Interviewer: The starting design is a nanobody against tRNA dimethylallyltransferase from Peptostreptococcaceae.

Target: MDFNKTSFDENIRDKYWKMYYEYGSDYLYELLLNKDKNMAQSIEKNNVKRVIRALEIFENNDAMRVFSKVDEFQDYKTYMYVLKLDRSILYERINKRVDMMIENGLIEEVKTLLKNGTDSDAQSMKAIGYRQIISYLQGEIDENTAIELIKRDSRRYAKRQYTWFRRYDFAKWIDVELKNIDEIAEYIMDDIKNK

Nanobody: QVQLVESGGGLVQTGDSLRLSCAASGRTSSLKGMGWFRQAPGKERELVAAIILKADVTYYADFAKGRFTISRDNAKNMLYLRMSSLKPEDTAVYYCAARVSGINLKRPSSYDYWGQGTQVTVSS

Structure prediction before any mutation:
């Protein structure tokens, strides 16, 4: 049987409607409470359409990872920890990684994708790294310029990630220069326990 | 502006080889890519082979792999298509095309300049 990508959401919706018909609204609401208490509390359990939409939305976003554990007797609580590195050290690591990608054959990788008929308009070909190499291969810029643009755009992307995370007041920032991985894990566990 | 003139088409027999030529003139330094397309009666124009001029990266349609070779002579502003092991289904008008921008090798709409075409007829 051939699965149509556009029917994925409809299959999920049908699943939850079947559960409603078999087990009722209380059952669906308990499923929603177990997945996300805050979303469940904003929705009346008798509003079956909204409960099913919330469950559908959660399942469509199931690739997202839960950032915290929930014990079996408590509501889910979200804890967010953002790792940070001194900006100059972060940028040095980004620049070095780009140099390694070039040494490991990024240019040849792009050439091979083009030779195999990969659609140049595909979203993957517009990614940092690929789009600059394509400009180089076309003669729009030289190789050194392409490498420096990859580095610059990668640094800019990292900065936008930091700015995006700063919008969350509840997020705790951990300086990874000061703690190794074990110390970071201990810090997170201690912080969660003291809540 | 860029002008493209094809030559080398004709009537050949199954199994024959043929070399098409495309002479480019005008502002050829602006070109980023070139290619050969073909159009059989009642069918849409389809890519045969393409080249990214600076990097010399080539792409071939599946039916052309192993039988056709795209090449160029920069000093003469010439693009070539060597076709071997020709079959009756290779019968079509063959067009030279060139583009000044973009990277989509396969879409006819990505090409800015076209030749008038040269007929290739392969008899059984």
């Amino acid at each position: 049987m051939d699965f149509n990508k556009t029917s994925f959401d409809e299959n999920i919706r049908d699943k939850y409607w079947k559960m409603y018909y078999e087990y009722g609204s209380d059952y669906l609401y308990e499923l929603l409470l177990n997945k996300d208490k805050n979303m469940a509390q904003s929705i009346e359990k008798n509003n079956v359409k909204r409960v099913i939409r919330a469950l559908e939305i959660f399942e469509n976003n199931d690739a997202m990872r839960v950032f915290s554990k929930v014990d079996e007797f408590q509501d889910y609580k979200t804890y967010m920890y953002v790792l940070k590195l001194d900006r100059s050290i972060l940028y040095e690591r980004i620049n070095k990684r780009v140099d390694m990608m070039i040494e490991n054959g990024l240019i040849e990788e792009v050439k091979t994708l083009l030779k195999n008929g990969t659609d140049s308009d595909a979203q993957s070909m517009k990614a940092i790294g690929y789009r600059q190499i394509i400009s180089y291969l076309q003669g729009e810029i030289d190789e050194n310029t392409a490498i420096e643009l990859i580095k610059r755009d990668s640094r800019r992307y990292a900065k936008r990630q930091y700015t995006w995370f700063r919008r969350y007041d509840f997020a705790k920032w951990i300086d990874v220069e000061l703690k190794n991985i074990d110390e970071i894990a201990e810090y997170i566990m201690d912080d969660i326990k003291n809540k | 502006q860029v002008q493209l003139v094809e030559s080398g088409g004709g009537l050949v027999q199954t199994g024959d080889s043929l070399r098409l030529s495309c002479a480019a003139s005008g502002r050829t330094s602006s070109l980023k890519g070139m290619g050969w397309f073909r159009q059989a009666p009642g069918k849409e124009r389809e890519l045969v082979a393409a080249i990214i001029l600076k990097a010399d990266v080539t792409y071939y349609a599946d039916f052309a792999k192993g039988r056709f070779t795209i090449s160029r002579d920069n000093a003469k502003n010439m693009l070539y298509l060597r076709m071997s092991s020709l079959k009756p289904e290779d019968t079509a008008v063959y067009y030279c095309a060139a583009r000044v921008s973009g990277i989509n090798l396969k879409r006819p709409s990505s090409y800015d300049y076209w030749g008038q075409g040269t007929q290739v007829t392969v008899s059984s």

How does it sit?

Designer: Its CDR2 and CDR3 loops cover two target helices and the loops that follow them. In CDR2, I52, K54 and A55 rest against target residues L137 to G139, while V57 and Y59 meet the stretch from K111 to G117. CDR3 hydrogen-bonds to the target's G117, S120 and Q138 and forms a salt bridge with D121. Numbering is sequential along each chain, with no antibody scheme. Every structure and binding verdict here is computed, not measured.

Interviewer: The first trial makes the binder swaps I103→D and R107→W. What happens?

Designer: I103 touches target S120 and I134, its backbone bonding to S120, and R107 pairs with target D121. Predicted affinity is far lower, and the variant has no reliable placement. Adding an acid near D121 while removing its positive partner may be responsible.

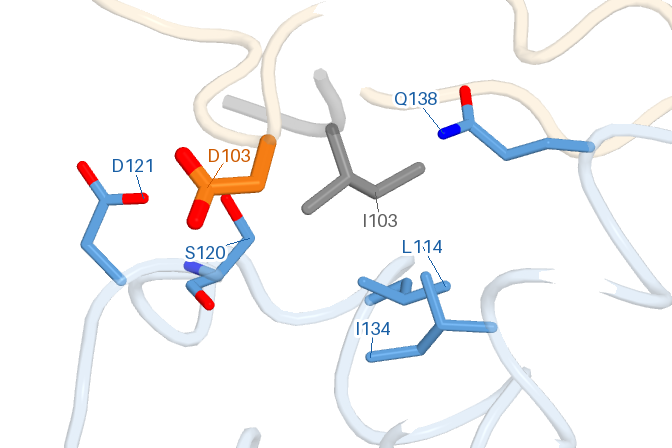
I103→D laid onto the earlier pose, with the old side chain gray, the new one orange and target residues, including S120, D121 and I134, blue. Dashes in these pictures mark polar contacts in a single prediction; the text follows the consensus of the predictions, so the two can differ.

Interviewer: What about T58→M with G102→N?

Designer: T58 grazes target K115, and the G102 backbone bonds to target Q138. The pair is strongly disfavored by the calculation, leaving the pose uncertain. The loop may need glycine's flexibility, though neither swap is isolated.

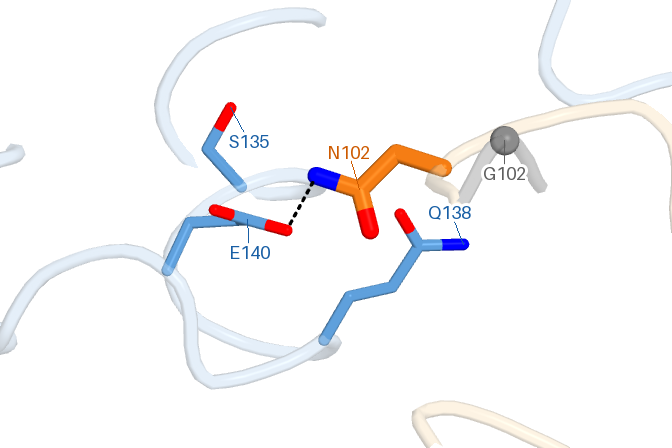
G102→N with target S135, Q138 and E140.

Interviewer: And N104→S?

Designer: N104 bonds to target S120 through its backbone. The variant is inferior by the score and cannot be placed with confidence. Serine has the same backbone, so that contact doesn't explain the result.

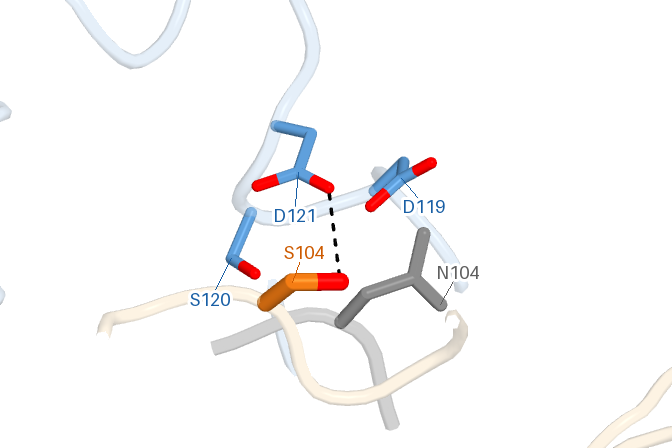
N104→S with target D119, S120 and D121.

Interviewer: How does K54→R fare?

Designer: K54 lies against target Q138 and G139. Predicted affinity is lower than for the start. The charge is preserved, and without a dependable pose the cause is unclear.

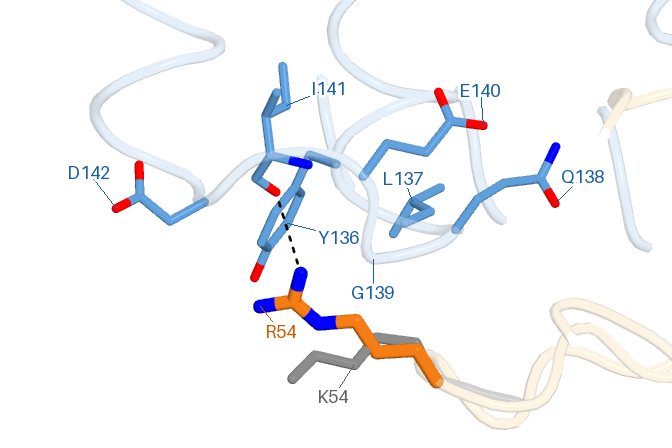
K54→R with target residues Y136 to D142.

Interviewer: Take G102→L with L105→I.

Designer: G102 has its backbone bond to target Q138, and L105 just brushes target L114. This is far inferior by the score, with no settled pose. Again, a side chain at 102 might crowd the loop, but the other swap could contribute.

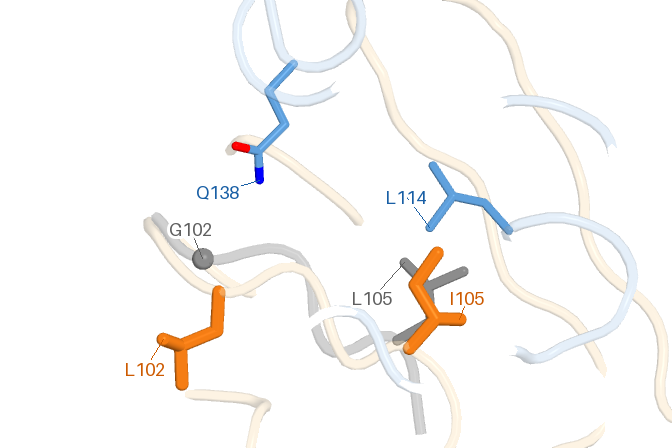
G102→L and L105→I with target L114 and Q138.

Interviewer: What does I103→Y do?

Designer: It replaces the isoleucine resting on target S120 and I134. The swap is disfavored by the calculation. No trustworthy pose emerges, and the ring may simply be too bulky.

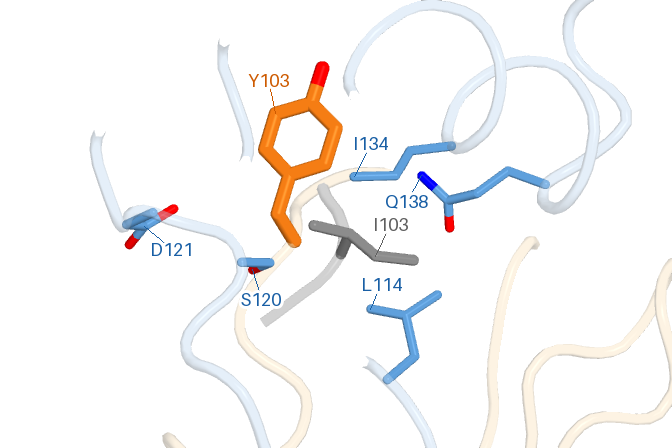
I103→Y laid onto the earlier pose, with target S120, D121 and I134.

Interviewer: And K32→S, in CDR1?

Designer: K32 only skims target Q138, G139 and E140. Predicted affinity is far lower, and the placement is unresolved. Such light contact explains little, though longer-range attraction to E140 could matter.

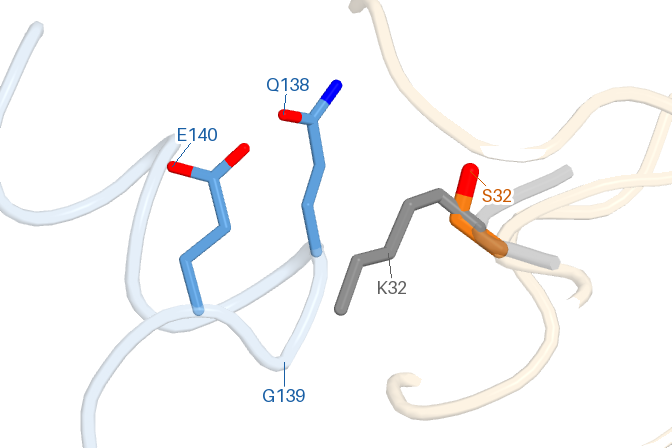
K32→S with target Q138, G139 and E140.

Interviewer: What comes of L105→Q?

Designer: The leucine makes only its glancing contact with target L114. Predicted affinity is higher, and this becomes the current lead. Q105 hydrogen-bonds to target S120, K32 gains a salt bridge with target E140, and I103 shifts from target I134 to D121. The backbone bonds from A55 and G102 to target L137 and Q138 are lost. An amide probably suits this polar loop because it offers bonds that leucine cannot.

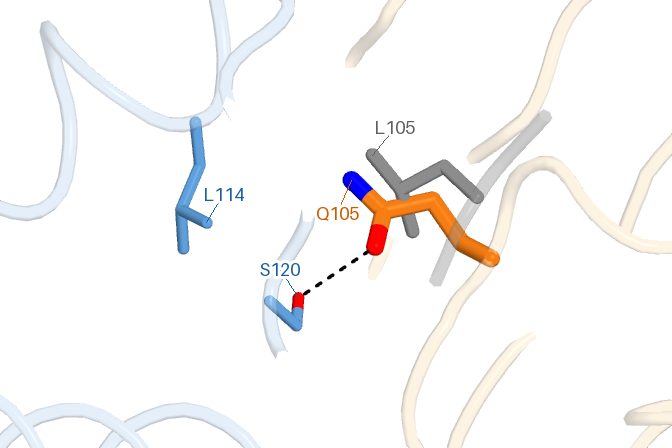
L105→Q with target L114 and S120.

Interviewer: With Q105 carried forward, what about T58→P and R107→A?

Designer: T58 sits at the fringe of target K115, and R107 makes the salt bridge to target D121. The variant is far inferior to the current lead by the score and lacks a credible pose. Either the lost charge pair or proline's backbone constraint could account for it.

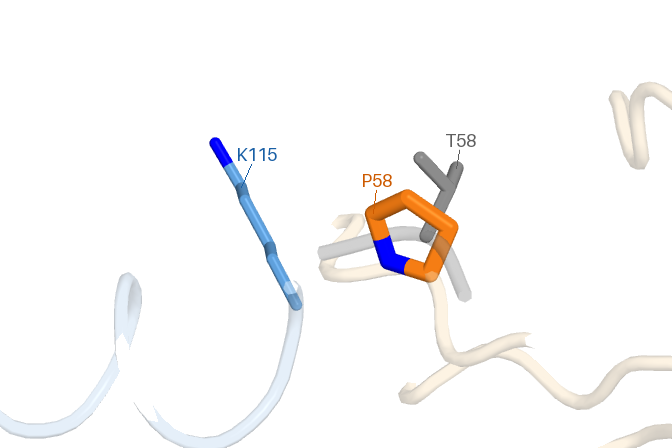
T58→P with target K115.

Interviewer: How about K32→Q with V57→W?

Designer: K32 pairs with target E140, while V57 nestles against target K111 and K115. These swaps are heavily disfavored by the calculation, with no clear docking. Glutamine lacks the charge, and tryptophan may be too large against the helix.

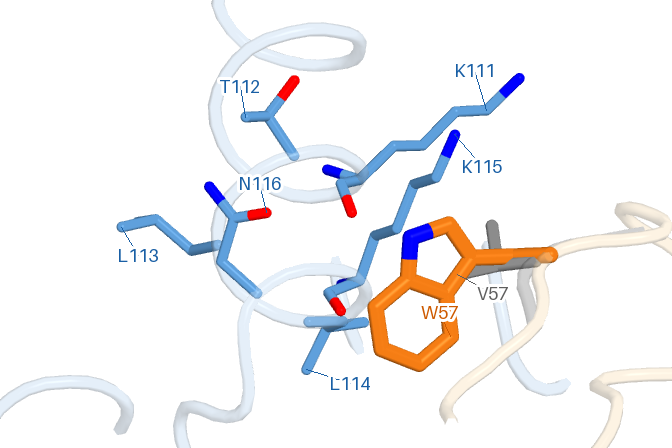
V57→W laid onto the earlier pose, with target residues K111 to N116.

Interviewer: And K32→F with R99→W?

Designer: K32 has that salt bridge, and R99 hydrogen-bonds to target Q138. Predicted affinity is much lower. The pose is doubtful, but trading both positive side chains for rings plausibly costs those polar contacts.

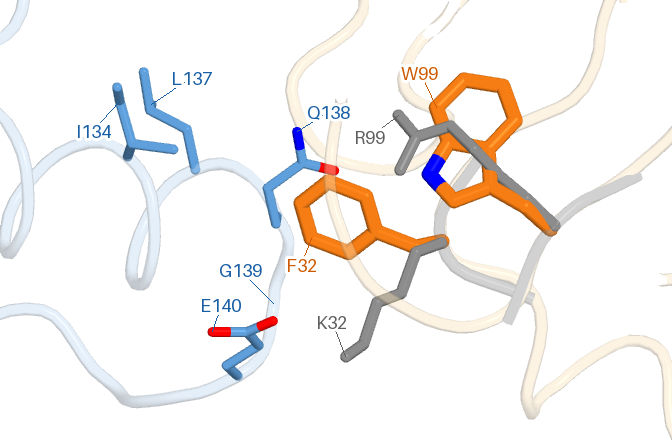
K32→F and R99→W laid onto the earlier pose, with target Q138, G139 and E140.

Interviewer: What happens with I52→V and N104→Y?

Designer: I52 leans on target Q138. In the current lead, N104 touches target D119 and hydrogen-bonds to D121. By the score the pair is far inferior, and its placement is unreliable. Valine may leave a gap, or tyrosine may crowd the acidic loop.

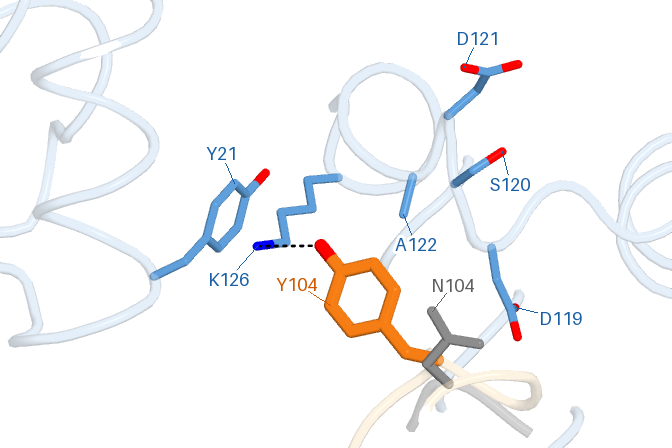
N104→Y with target residues including D119, S120 and D121.

Interviewer: And K32→Y alone?

Designer: It replaces the lysine paired with target E140. The swap is strongly disfavored by the calculation, with no convincing pose. Every replacement tried here removes the charge and fares poorly, suggesting that the charge matters.

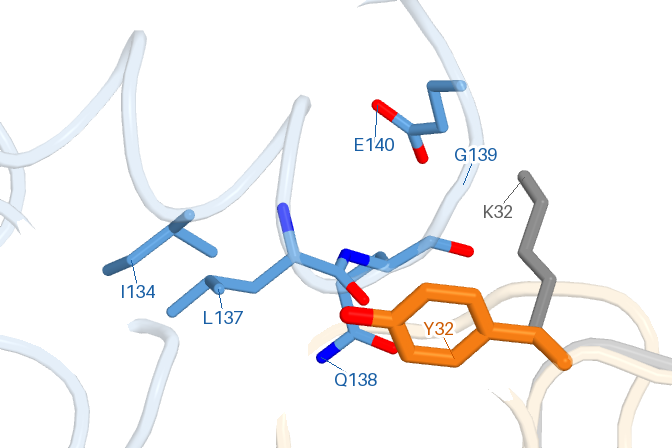
K32→Y laid onto the earlier pose, with target Q138, G139 and E140.

Interviewer: What about I52→L?

Designer: I52 sits snugly against target Q138. Predicted affinity is far lower. Leucine only grazes target L114, L137 and Q138, and the bonds from R99 to target Q138 and Q105 to target S120 disappear. The two side chains are the same size, so isoleucine's branching near the backbone probably supplies the fit.

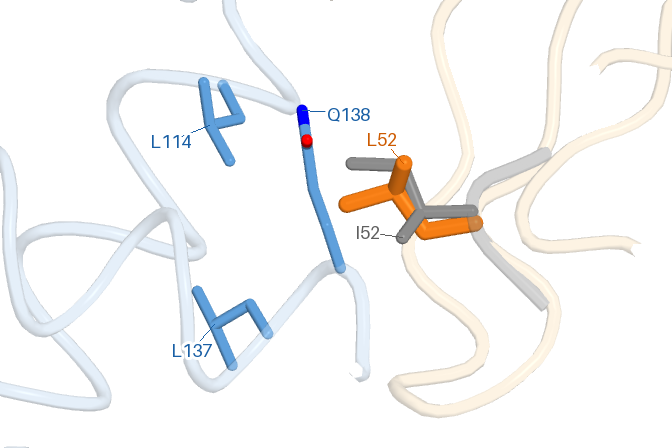
I52→L with target L114, L137 and Q138.

Interviewer: How do I103→F and Q105→P fare?

Designer: I103 touches target D121, with backbone bonds to S120 and Q138, and Q105 also bonds to target S120. The result is far inferior by the score, with its position undetermined. Proline cannot donate hydrogen bonds, and a ring at 103 may again fit poorly.

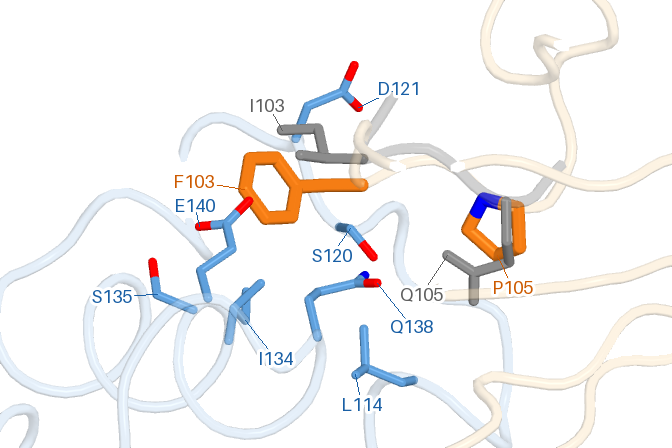
I103→F and Q105→P laid onto the earlier pose, with target S120, D121 and Q138.

Interviewer: What about K54→R with N104→S?

Designer: K54 now contacts target Y136 and G139, while N104 touches target D119 and bonds to D121. The pair is favored by the calculation and becomes the current lead. R54 bonds to the backbone of target Y136 and I141, and S104 to target D119. Q105 adds bonds to target T118 and D119, and V57 reaches target L114. I103 loses its bond to target S120, and K106 a salt bridge with target D119. Each swap alone lowers the start's predicted affinity, so their benefit seems to depend on Q105, on each other, or both.

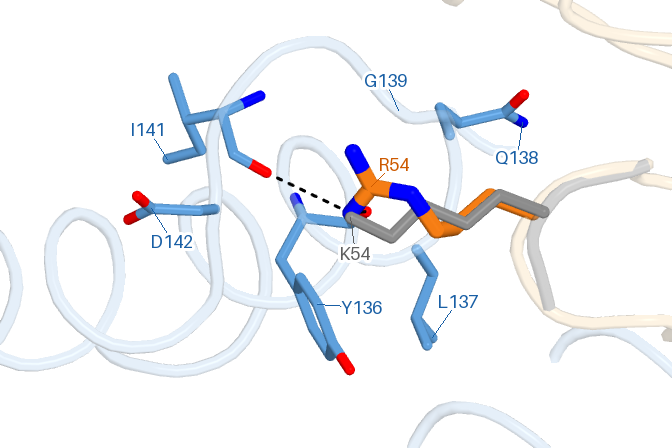
K54→R with target Y136, L137, G139 and I141.

Interviewer: Keeping those, what does T58→D do?

Designer: T58 has only marginal contact with target K115. Predicted affinity is lower. Aspartate stays just as marginal, forming no salt bridge. Y59 gains a backbone partner in target G117 and I103 meets target Q138, but K106 loses its bond to G117, and Q105 its bond to target T118 and packing against D119. The cost appears to be indirect.

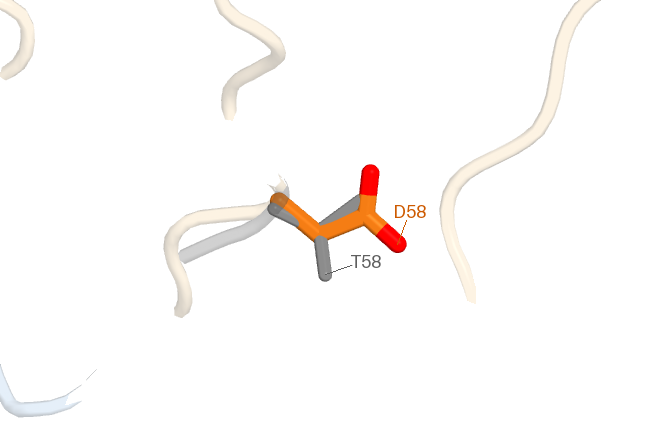
T58→D, with no target residue close enough to draw.

Interviewer: And R54→K with R99→N?

Designer: R54 bonds to the target backbone at Y136 and I141, and R99 to target Q138. This trial is far inferior by the score. K54 merely rests on target Q138 and G139, N99 finds no lasting partner, and Q105 loses its bond to target T118 and packing against D119. Both arginines' reach probably helps, though their shares can't be separated.

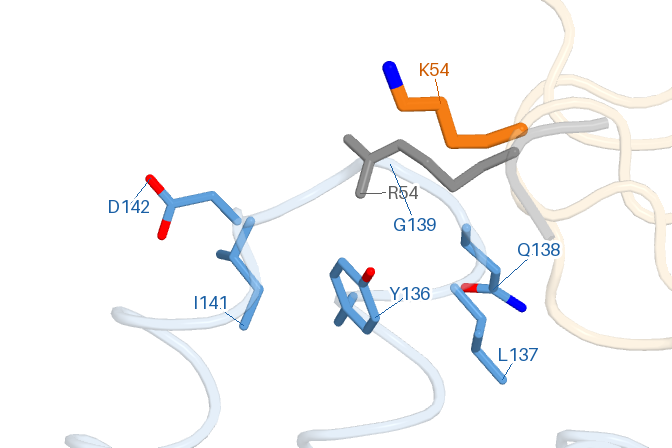
R54→K with target Y136, Q138, G139 and I141.

Interviewer: Which design comes out best overall?

Designer: The one carrying K54→R, N104→S and L105→Q: QVQLVESGGGLVQTGDSLRLSCAASGRTSSLKGMGWFRQAPGKERELVAAIILRADVTYYADFAKGRFTISRDNAKNMLYLRMSSLKPEDTAVYYCAARVSGISQKRPSSYDYWGQGTQVTVSS

Its predicted affinity is far higher than the start's, with moderate confidence in the modelled interface.

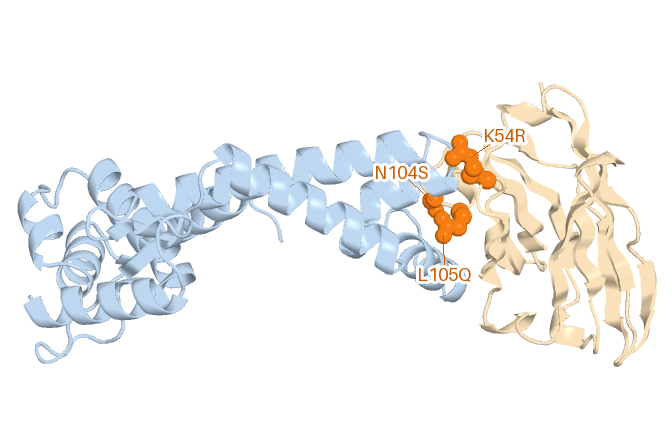
The final complex, with the target pale blue, the binder pale orange and side chains that differ from the start as orange spheres.

Interviewer: So what does this target want from a binder?

Designer: The predictions favor polar side chains facing the target's acidic loop, T118 to D121: glutamine at binder position 105, serine at 104 when Q105 and R54 accompany it, and R107 pairing with both aspartates. Along target Y136 to I141, they favor arginines at 54 and 99 as long hydrogen-bond donors, and a positive K32 near E140. Compact, branched I52, V57 and I103 supply the close packing.

They argue against removing the charge at 32, reshaping I52, or putting tyrosine at 103 or aspartate at 58. Replacing G102, R99 or R107, or enlarging 57 or 104, also looks unfavorable, though that evidence comes only from paired swaps.